The target was a secreted protein from Alphaproteobacteria, and the stretch modelled here may be only one domain of it. The site combined the helix residues L30, F31, M34, L35, Q63, R66 and K67, the strand residues V53 to Y60, and a loop at Q27, N28 and G29. It therefore offered a greasy patch, an exposed edge of backbone around W56, and positive charge at K57, R66 and K67.

Target sequence: MIELFFVACLLTDPQACTDHSLLFEEQNGLFTCMLQGQNELARWSQTHPTVQVREWKCRYADQDERKA

The binder was a nanobody, numbered sequentially along the chain shown rather than by an antibody scheme.

Starting binder sequence: QVQLQESGGGLVAAGGSLRLSCAASGNTSSILETGWYRQAPGKERELVASINIYGTTNYADSVKGRFTISRDNAKNTVYLAMASLKPEDTAVYYCAAIVALDRPLPGSPALNAIYWGQGTQVTVSS

Modelled complex:
């Protein structure tokens, strides 16, 4: 399982940020996430015009369930 | 910064074998995944094989059973063992590494980067 993690912040208040994750089943590892993830973030941003993606990364999701 | 240097390419007869090497230097502890891509003239660059820091490997369907990716952490080197080579395997083979960044590079929000080697030619004669 591959996670596309990103932080989106308000355009009007760059200190107001929230964390987001999209999960993918991947056969080709992080390389596919880097390619597909850029397109997914562009699509996500088009439906969220009040925020800007500040940073993002692809990483392997923990296969064990993680609880707070 | 990570620099990648490929070696091991050359001319080989169909059915033959080669082993490519990708030696990494620089901030190698930041590498999350290393892979081999290839590009034949007039074709798109395609993934051949990859290996991550956990040892998980992936292969293109066209090379499964013939190619093996492996890693030697002591040498910071990833290998692609190629067997049963076919003329359609002829291409420039590029090593690529995905690294983690502590902060985005200027002009980009990404906390990953892809670094590419210069490529090594593999030619399989019929």
């Amino acid at each position: 399982m591959i996670e596309l993690f990103f932080v989106a912040c308000l355009l009007t208040d760059p200190q107001a940020c929230t964390d987001h994750s999209l999960l993918f089943e991947e056969q080709n590892g992080l390389f596919t996430c880097m390619l597909q993830g850029q397109n997914e973030l562009a699509r996500w941003s088009q439906t969220h015009p009040t925020v800007q993606v500040r940073e993002w990364k692809c990483r392997y999701a923990d296969q064990d369930e993680r609880k707070a | 910064q990570v620099q990648l240097q490929e070696s091991g390419g050359g001319l080989v007869a169909a059915g033959g074998s080669l082993r490519l090497s990708c030696a990494a230097s620089g901030n190698t502890s930041s590498i999350l995944e290393t892979g081999w891509y290839r590009q034949a003239p007039g074709k798109e660059r395609e993934l051949v094989a990859s290996i991550n820091i956990y040892g998980t490997t992936n292969y293109a369907d066209s090379v499964k059973g013939r190619f093996t990716i492996s890693r030697d952490n002591a040498k910071n080197t990833v290998y692609l063992a190629m067997a049963s080579l076919k003329p359609e395997d002829t291409a420039v083979y590029y090593c690529a590494a995905i690294v983690a960044l502590d902060r985005p590079l200027p002009g980009s929000p990404a906390l990953n980067a892809i670094y590419w080697g210069q490529g090594t030619q593999v030619t399989v004669s019929s």

Structures and binding changes alike came from a computer model, and nothing was measured in the laboratory. In the starting model, binder residues I98 and I114 lay against the target's F31 and M34, E33 hydrogen-bonded to the backbone of L30 and to Y60, and P109 and L111 paired backbone to backbone with W56. Each trial below was built on the template, meaning the best-ranked design up to that point.

Trial 1 tested N112R/I114K in CDR3. N112 had touched target residues M34 and K57 and hydrogen-bonded to the backbone of C58, while I114 had rested on F31 and M34. The double swap was predicted to make binding weaker, so the template stayed as it was. Neither new side chain could be placed reliably. A likely reason was charge, with arginine arriving near K57 and lysine facing a hydrophobic patch.

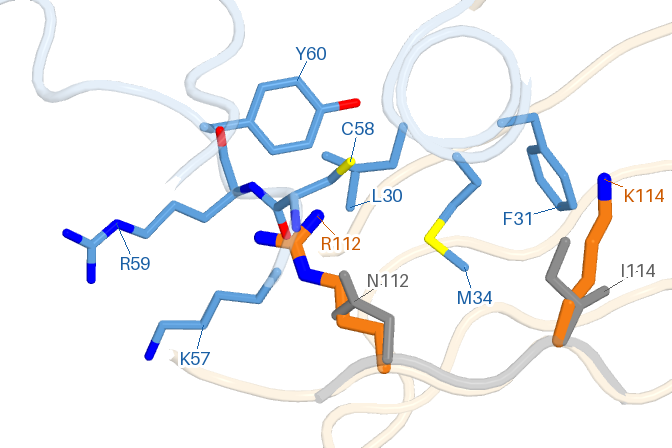
N112R/I114K laid onto the earlier design's pose, with the old side chains in gray, the new ones in orange and target residues including M34, K57 and C58 in blue. Dashes in these pictures mark polar contacts in a single prediction; the description keeps to bonds found in a majority of the models.

Trial 2 tested N52E/N58Y in CDR2. N52 had contacted and hydrogen-bonded to the target's Y60, and N58 had touched N28 and hydrogen-bonded to the backbone of Q27. What N52E/N58Y did to predicted binding, relative to the template, was improve it by a wide margin, and both swaps were carried forward. E52 kept its contact with Y60 and formed a salt bridge with R66. Y58 reached E26, G29 and Y60 and hydrogen-bonded to E26 and R66. Opposite charge at R66 probably helped, though the trial did not separate the two swaps.

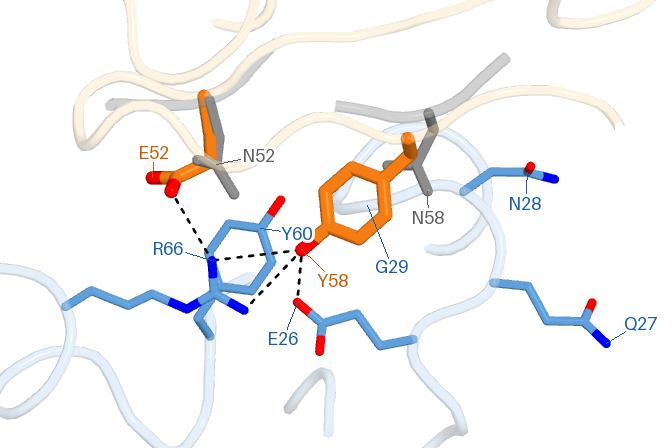
N52E/N58Y beside target residues E26, N28, Y60 and R66.

Trial 3 paired T56Y in CDR2 with I98F in CDR3. T56 had hydrogen-bonded to the target's R66, and I98 had sat against L30, F31 and M34. With T56Y/I98F, the binder was predicted to rank below the template, which was kept. Y56 still touched R66 but without the hydrogen bond, F98 met the same three residues as I98, and Y58 gained a hydrogen bond to Y60. These modest changes did not clearly explain the result.

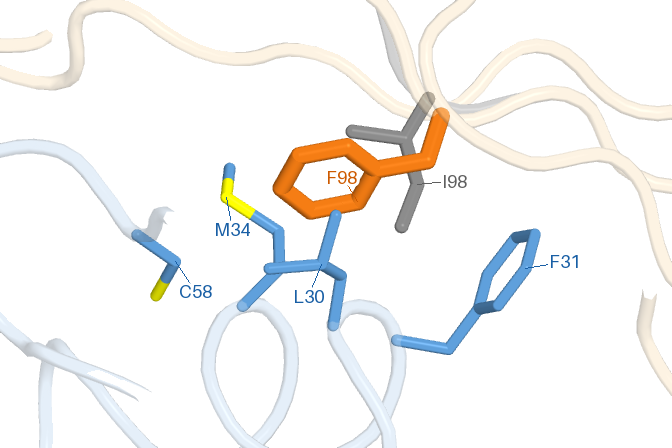
I98F beside target residues L30, F31, M34 and C58.

Trial 4 tested I53K/N112Q. I53, in CDR2, had made no steady contact with the target; N112 still held M34, K57 and the backbone of C58. With I53K/N112Q, the binder was predicted to bind the target more tightly, and the pair joined the template. K53 also made no steady contact. Q112 kept the earlier interactions and added packing against C58, which its longer side chain may have allowed. L32's contact with L30 weakened, and the share owed to each swap remained unknown.

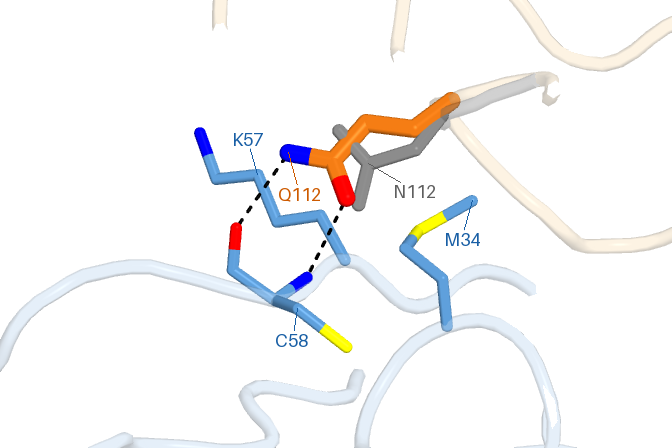
N112Q beside target residues M34, K57 and C58.

Trial 5 tested L32T/Y54F. L32, in CDR1, had only brushed the target's L30, while Y54, in CDR2, had lain against R66 and K67. The pair was worth a look, because it was predicted to impair binding severely; the template did not change. No dependable placement emerged for either new residue, so contacts could not explain the size of the drop. Putting a polar threonine near L30 may have contributed.

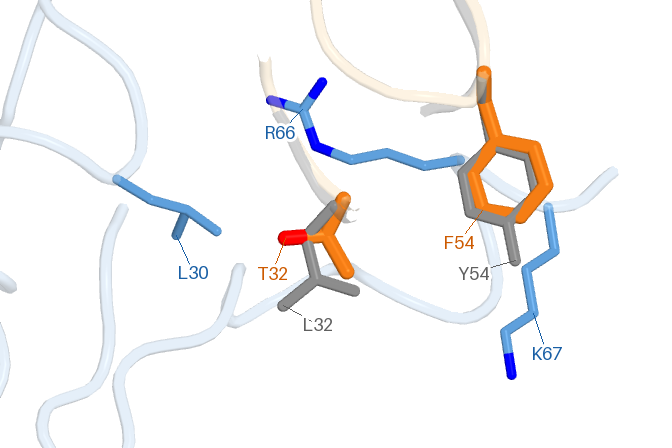
L32T/Y54F laid onto the earlier design's pose, beside target residues L30, R66 and K67.

Trial 6 tested S50D/I98H. S50, in CDR2, had touched the target's F31, and I98 had filled the space beside L30, F31 and M34. The two swaps together were predicted to make binding much weaker, and they were dropped. The model gave no trustworthy position for D50 or H98. The probable problem was polarity, since both swaps turned a charged or more polar group toward a hydrophobic patch.

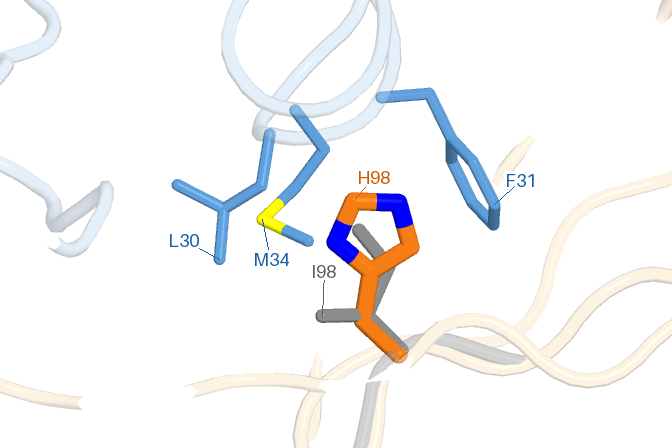
I98H laid onto the earlier design's pose, beside target residues L30, F31 and M34.

Trial 7 tested G35S/A110L. G35, in CDR1, had come only marginally close to the target's F31, and A110, in CDR3, had packed against W56. What G35S/A110L did to predicted binding, relative to the template, was reduce it greatly, so neither swap was kept. The new contacts could not be modelled with confidence. Both replacements were larger than the originals, and crowding was a plausible cause.

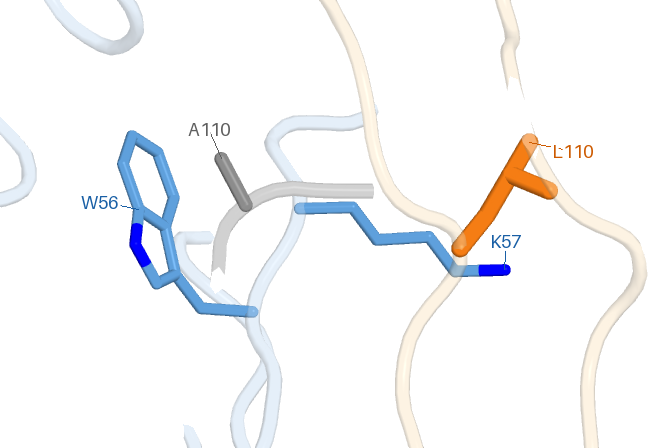
A110L laid onto the earlier design's pose, beside target residues W56 and K57.

Trial 8 tested Y54A/Y58W. Y54 had covered the target's R66 and K67; Y58 had touched Q27, N28, G29 and Y60 and hydrogen-bonded to R66. With Y54A/Y58W, the binder was predicted to rank about alongside the template, which was retained. A54 lost its steady contacts. W58 packed on Q27 and N28 and hydrogen-bonded to the backbone of Q27, but gave up R66, as did T56. L32 regained packing on L30. Gains and losses may have roughly cancelled.

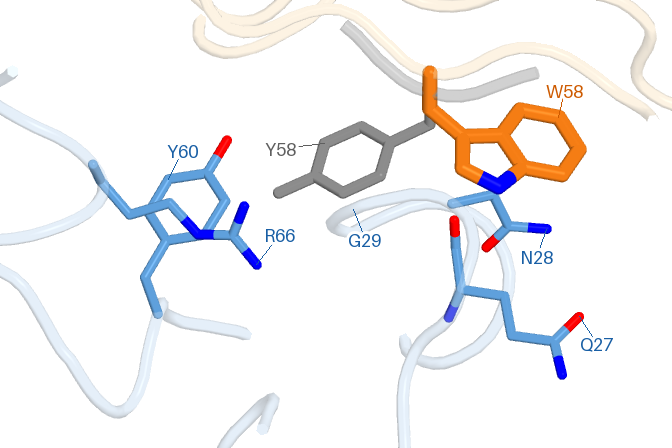
Y58W beside target residues Q27, N28, G29, Y60 and R66.

Trial 9 tested T34V/L111Y. T34, in CDR1, had grazed the target's F31, and L111, in CDR3, had packed on E55, W56 and K57 while sharing a backbone-to-backbone hydrogen bond with W56. With T34V/L111Y, the binder was predicted to bind the target about as tightly as before, and the template stood. V34 behaved like T34. Y111 packed only on E55, but the backbone hydrogen bond survived, which may be why so little changed. P109 also gained contact with R54.

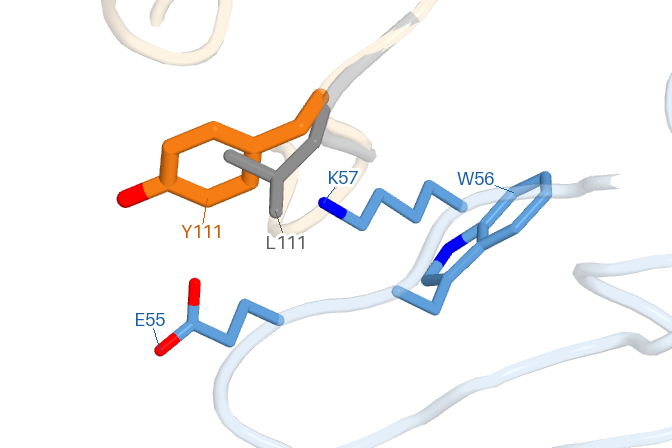
L111Y beside target residues E55, W56 and K57.

Trial 10 tested P109I/A113T in CDR3. P109 had packed on the target's W56 and hydrogen-bonded to it through backbone; A113 had barely met M34. P109I/A113T was worth a look, because it was predicted to improve binding, and both swaps entered the template. I109 kept the backbone hydrogen bond and spread its packing over V53, R54 and W56, while T113 still only skimmed M34. Extra hydrophobic contact from isoleucine was the likelier reason, though A113T was not tested alone.

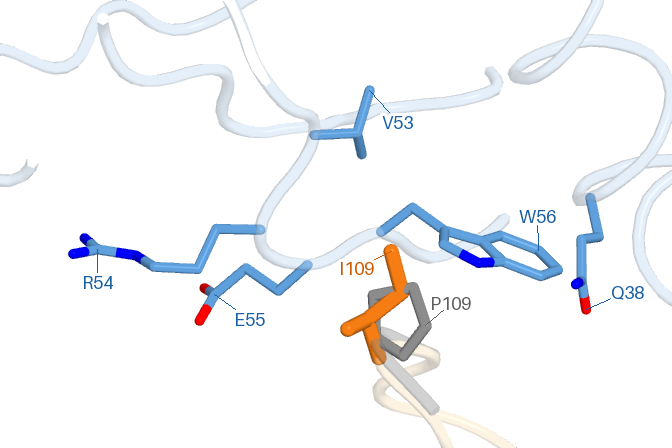
P109I beside target residues V53, R54, E55 and W56.

Trial 11 tested L32V/Y58R. L32 had lain at the margin of the target's L30; Y58 had packed on N28, G29 and Y60 and hydrogen-bonded to R66. The double swap was predicted to make binding weaker, and the template was unchanged. V32 kept the same slight contact. R58 held N28 and G29 but lost Y60 and the hydrogen bond, and it placed a second positive charge near R66, a probable source of repulsion.

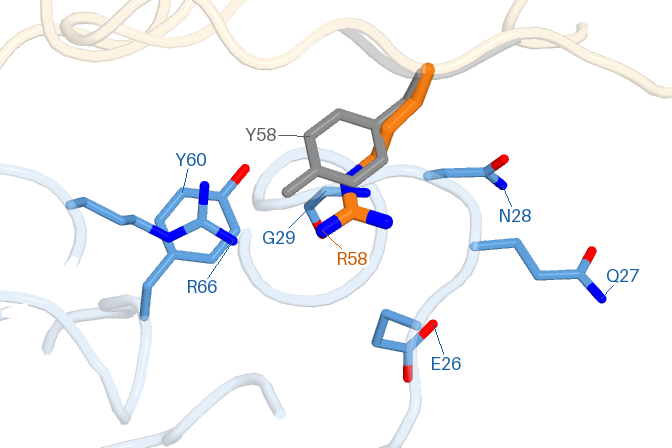
Y58R beside target residues N28, G29, Y60 and R66.

Trial 12 tested S50D/L111Y. S50 had packed on the target's F31, and L111 had packed on E55 and K57 with its backbone hydrogen bond to W56. What S50D/L111Y did to predicted binding, relative to the template, was reduce it sharply, so the template was kept. D50 still touched F31, and Y111 kept E55 and the backbone bond. L47 lost F31, Y58 lost Y60, and T56 lost R66. Because L111Y had changed little in trial 9, suspicion fell on S50D, which put a negative charge against an aromatic ring.

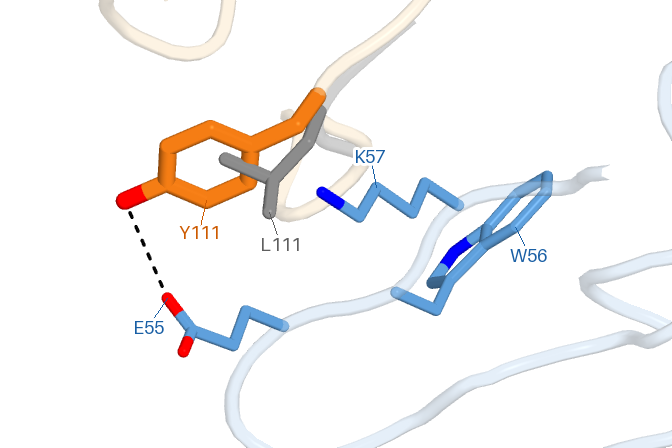
L111Y beside target residues E55, W56 and K57.

Trial 13 tested E52L/Y58I. E52 had packed on the target's Y60 and formed the salt bridge with R66; Y58 had packed on N28, G29 and Y60 and hydrogen-bonded to R66. With E52L/Y58I, the binder was predicted to rank far below the template, which stayed in place. L52 kept only Y60 and I58 only N28. Contacts from E33, L47 and S50 to the L30 and F31 patch also thinned. The likely cause was that neither hydrophobic side chain could replace the polar interactions with R66.

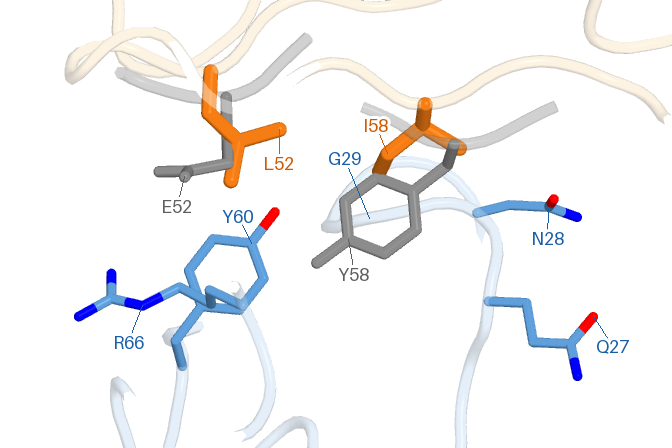
E52L/Y58I beside target residues N28, G29, Y60 and R66.

Trial 14 tested E33M/Y58W. E33, in CDR1, had packed on the target's G29, L30 and F31, and its side chain had hydrogen-bonded to Y60 and the backbone of L30; Y58 had the contacts described in trial 13. With E33M/Y58W, the binder was predicted to bind the target much less tightly, and the pair was set aside. M33 packed on L30, F31 and Y60 but could not keep the hydrogen bonds through its side chain, a likely cost. W58 met Q27 and N28, and several CDR2 contacts with Y60, R66 and K67 disappeared.

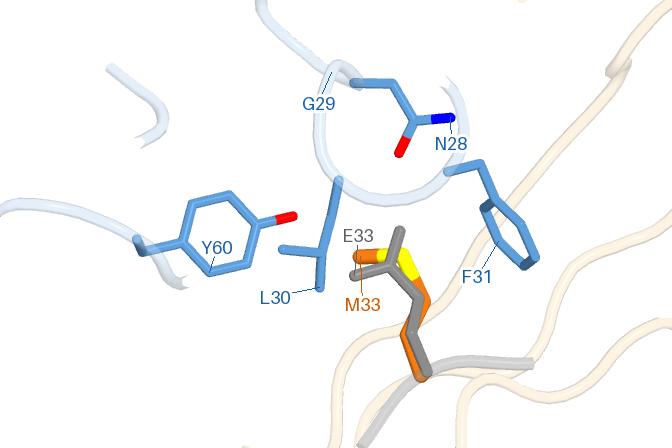
E33M beside target residues G29, L30, F31 and Y60.

Trial 15 tested L32P/E52D. L32 had made its slight contact with the target's L30, and E52 had joined Y60 and R66. The pair was worth a look, because it was predicted to impair binding badly; the template remained. Neither residue settled into a reliable modelled position. Aspartate kept the negative charge but was shorter, so it may have reached R66 less well. The effect of proline could not be separated.

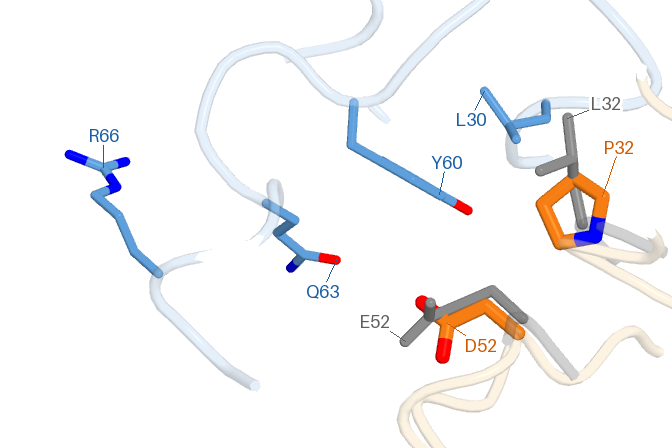
L32P/E52D laid onto the earlier design's pose, beside target residues L30, Y60, Q63 and R66.

Trial 16 tested E52K/L111V. E52 had held the target's Y60 and R66, and L111 had packed on E55 and K57 beside its backbone bond to W56. The two swaps were predicted to make binding weaker, and the template was not replaced. V111 preserved all of L111's contacts. K52 kept Y60 and formed a new salt bridge with E65, but T56 lost R66 and Y58 lost G29 and Y60. Exchanging negative for positive charge near R66 was the probable fault.

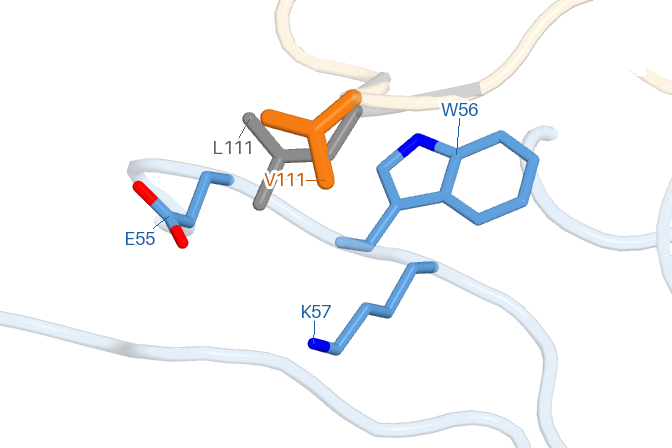
L111V beside target residues E55, W56 and K57.

The best design overall was the template set in trial 10, carrying N52E, I53K, N58Y, P109I, N112Q and A113T. It was predicted to bind far better than the starting nanobody.

Final binder sequence: QVQLQESGGGLVAAGGSLRLSCAASGNTSSILETGWYRQAPGKERELVASIEKYGTTYYADSVKGRFTISRDNAKNTVYLAMASLKPEDTAVYYCAAIVALDRPLPGSIALQTIYWGQGTQVTVSS

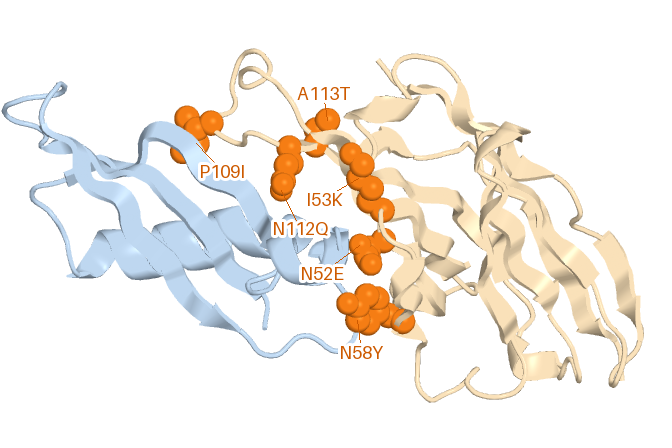
The whole final complex, with the target in pale blue, the binder in pale orange and the side chains that differ from the start as orange spheres.

Taken together, the predictions favored a binder that matched three parts of this target. Against L30, F31 and M34, they favored hydrophobic side chains at positions 98 and 114, with small, uncharged serine at 50. Histidine or phenylalanine at 98 and lysine at 114 appeared only in losing pairs, and S50D fell far behind in both of its trials. E33 was best kept for its hydrogen bonds, although its one replacement was tested alongside Y58W.

Around Y60 and R66, glutamate at 52 was favored: leucine, aspartate and lysine there all came in weaker pairs. Tyrosine suited 58, where arginine and isoleucine also lost ground in pairs, while tryptophan broke even once and lost heavily once, each time with a different partner. Along the strand edge, the predictions favored isoleucine at 109, small alanine at 110 and glutamine at 112. Position 111 looked more tolerant, provided its backbone hydrogen bond to W56 was kept. Leucine at 32 was the cautious choice, since every replacement sat in a losing pair, yet none was tested alone.

The main things to avoid were added positive charge near K57 or R66, charge pressed against F31, and extra bulk beside W56 at position 110, the last resting on a single paired trial.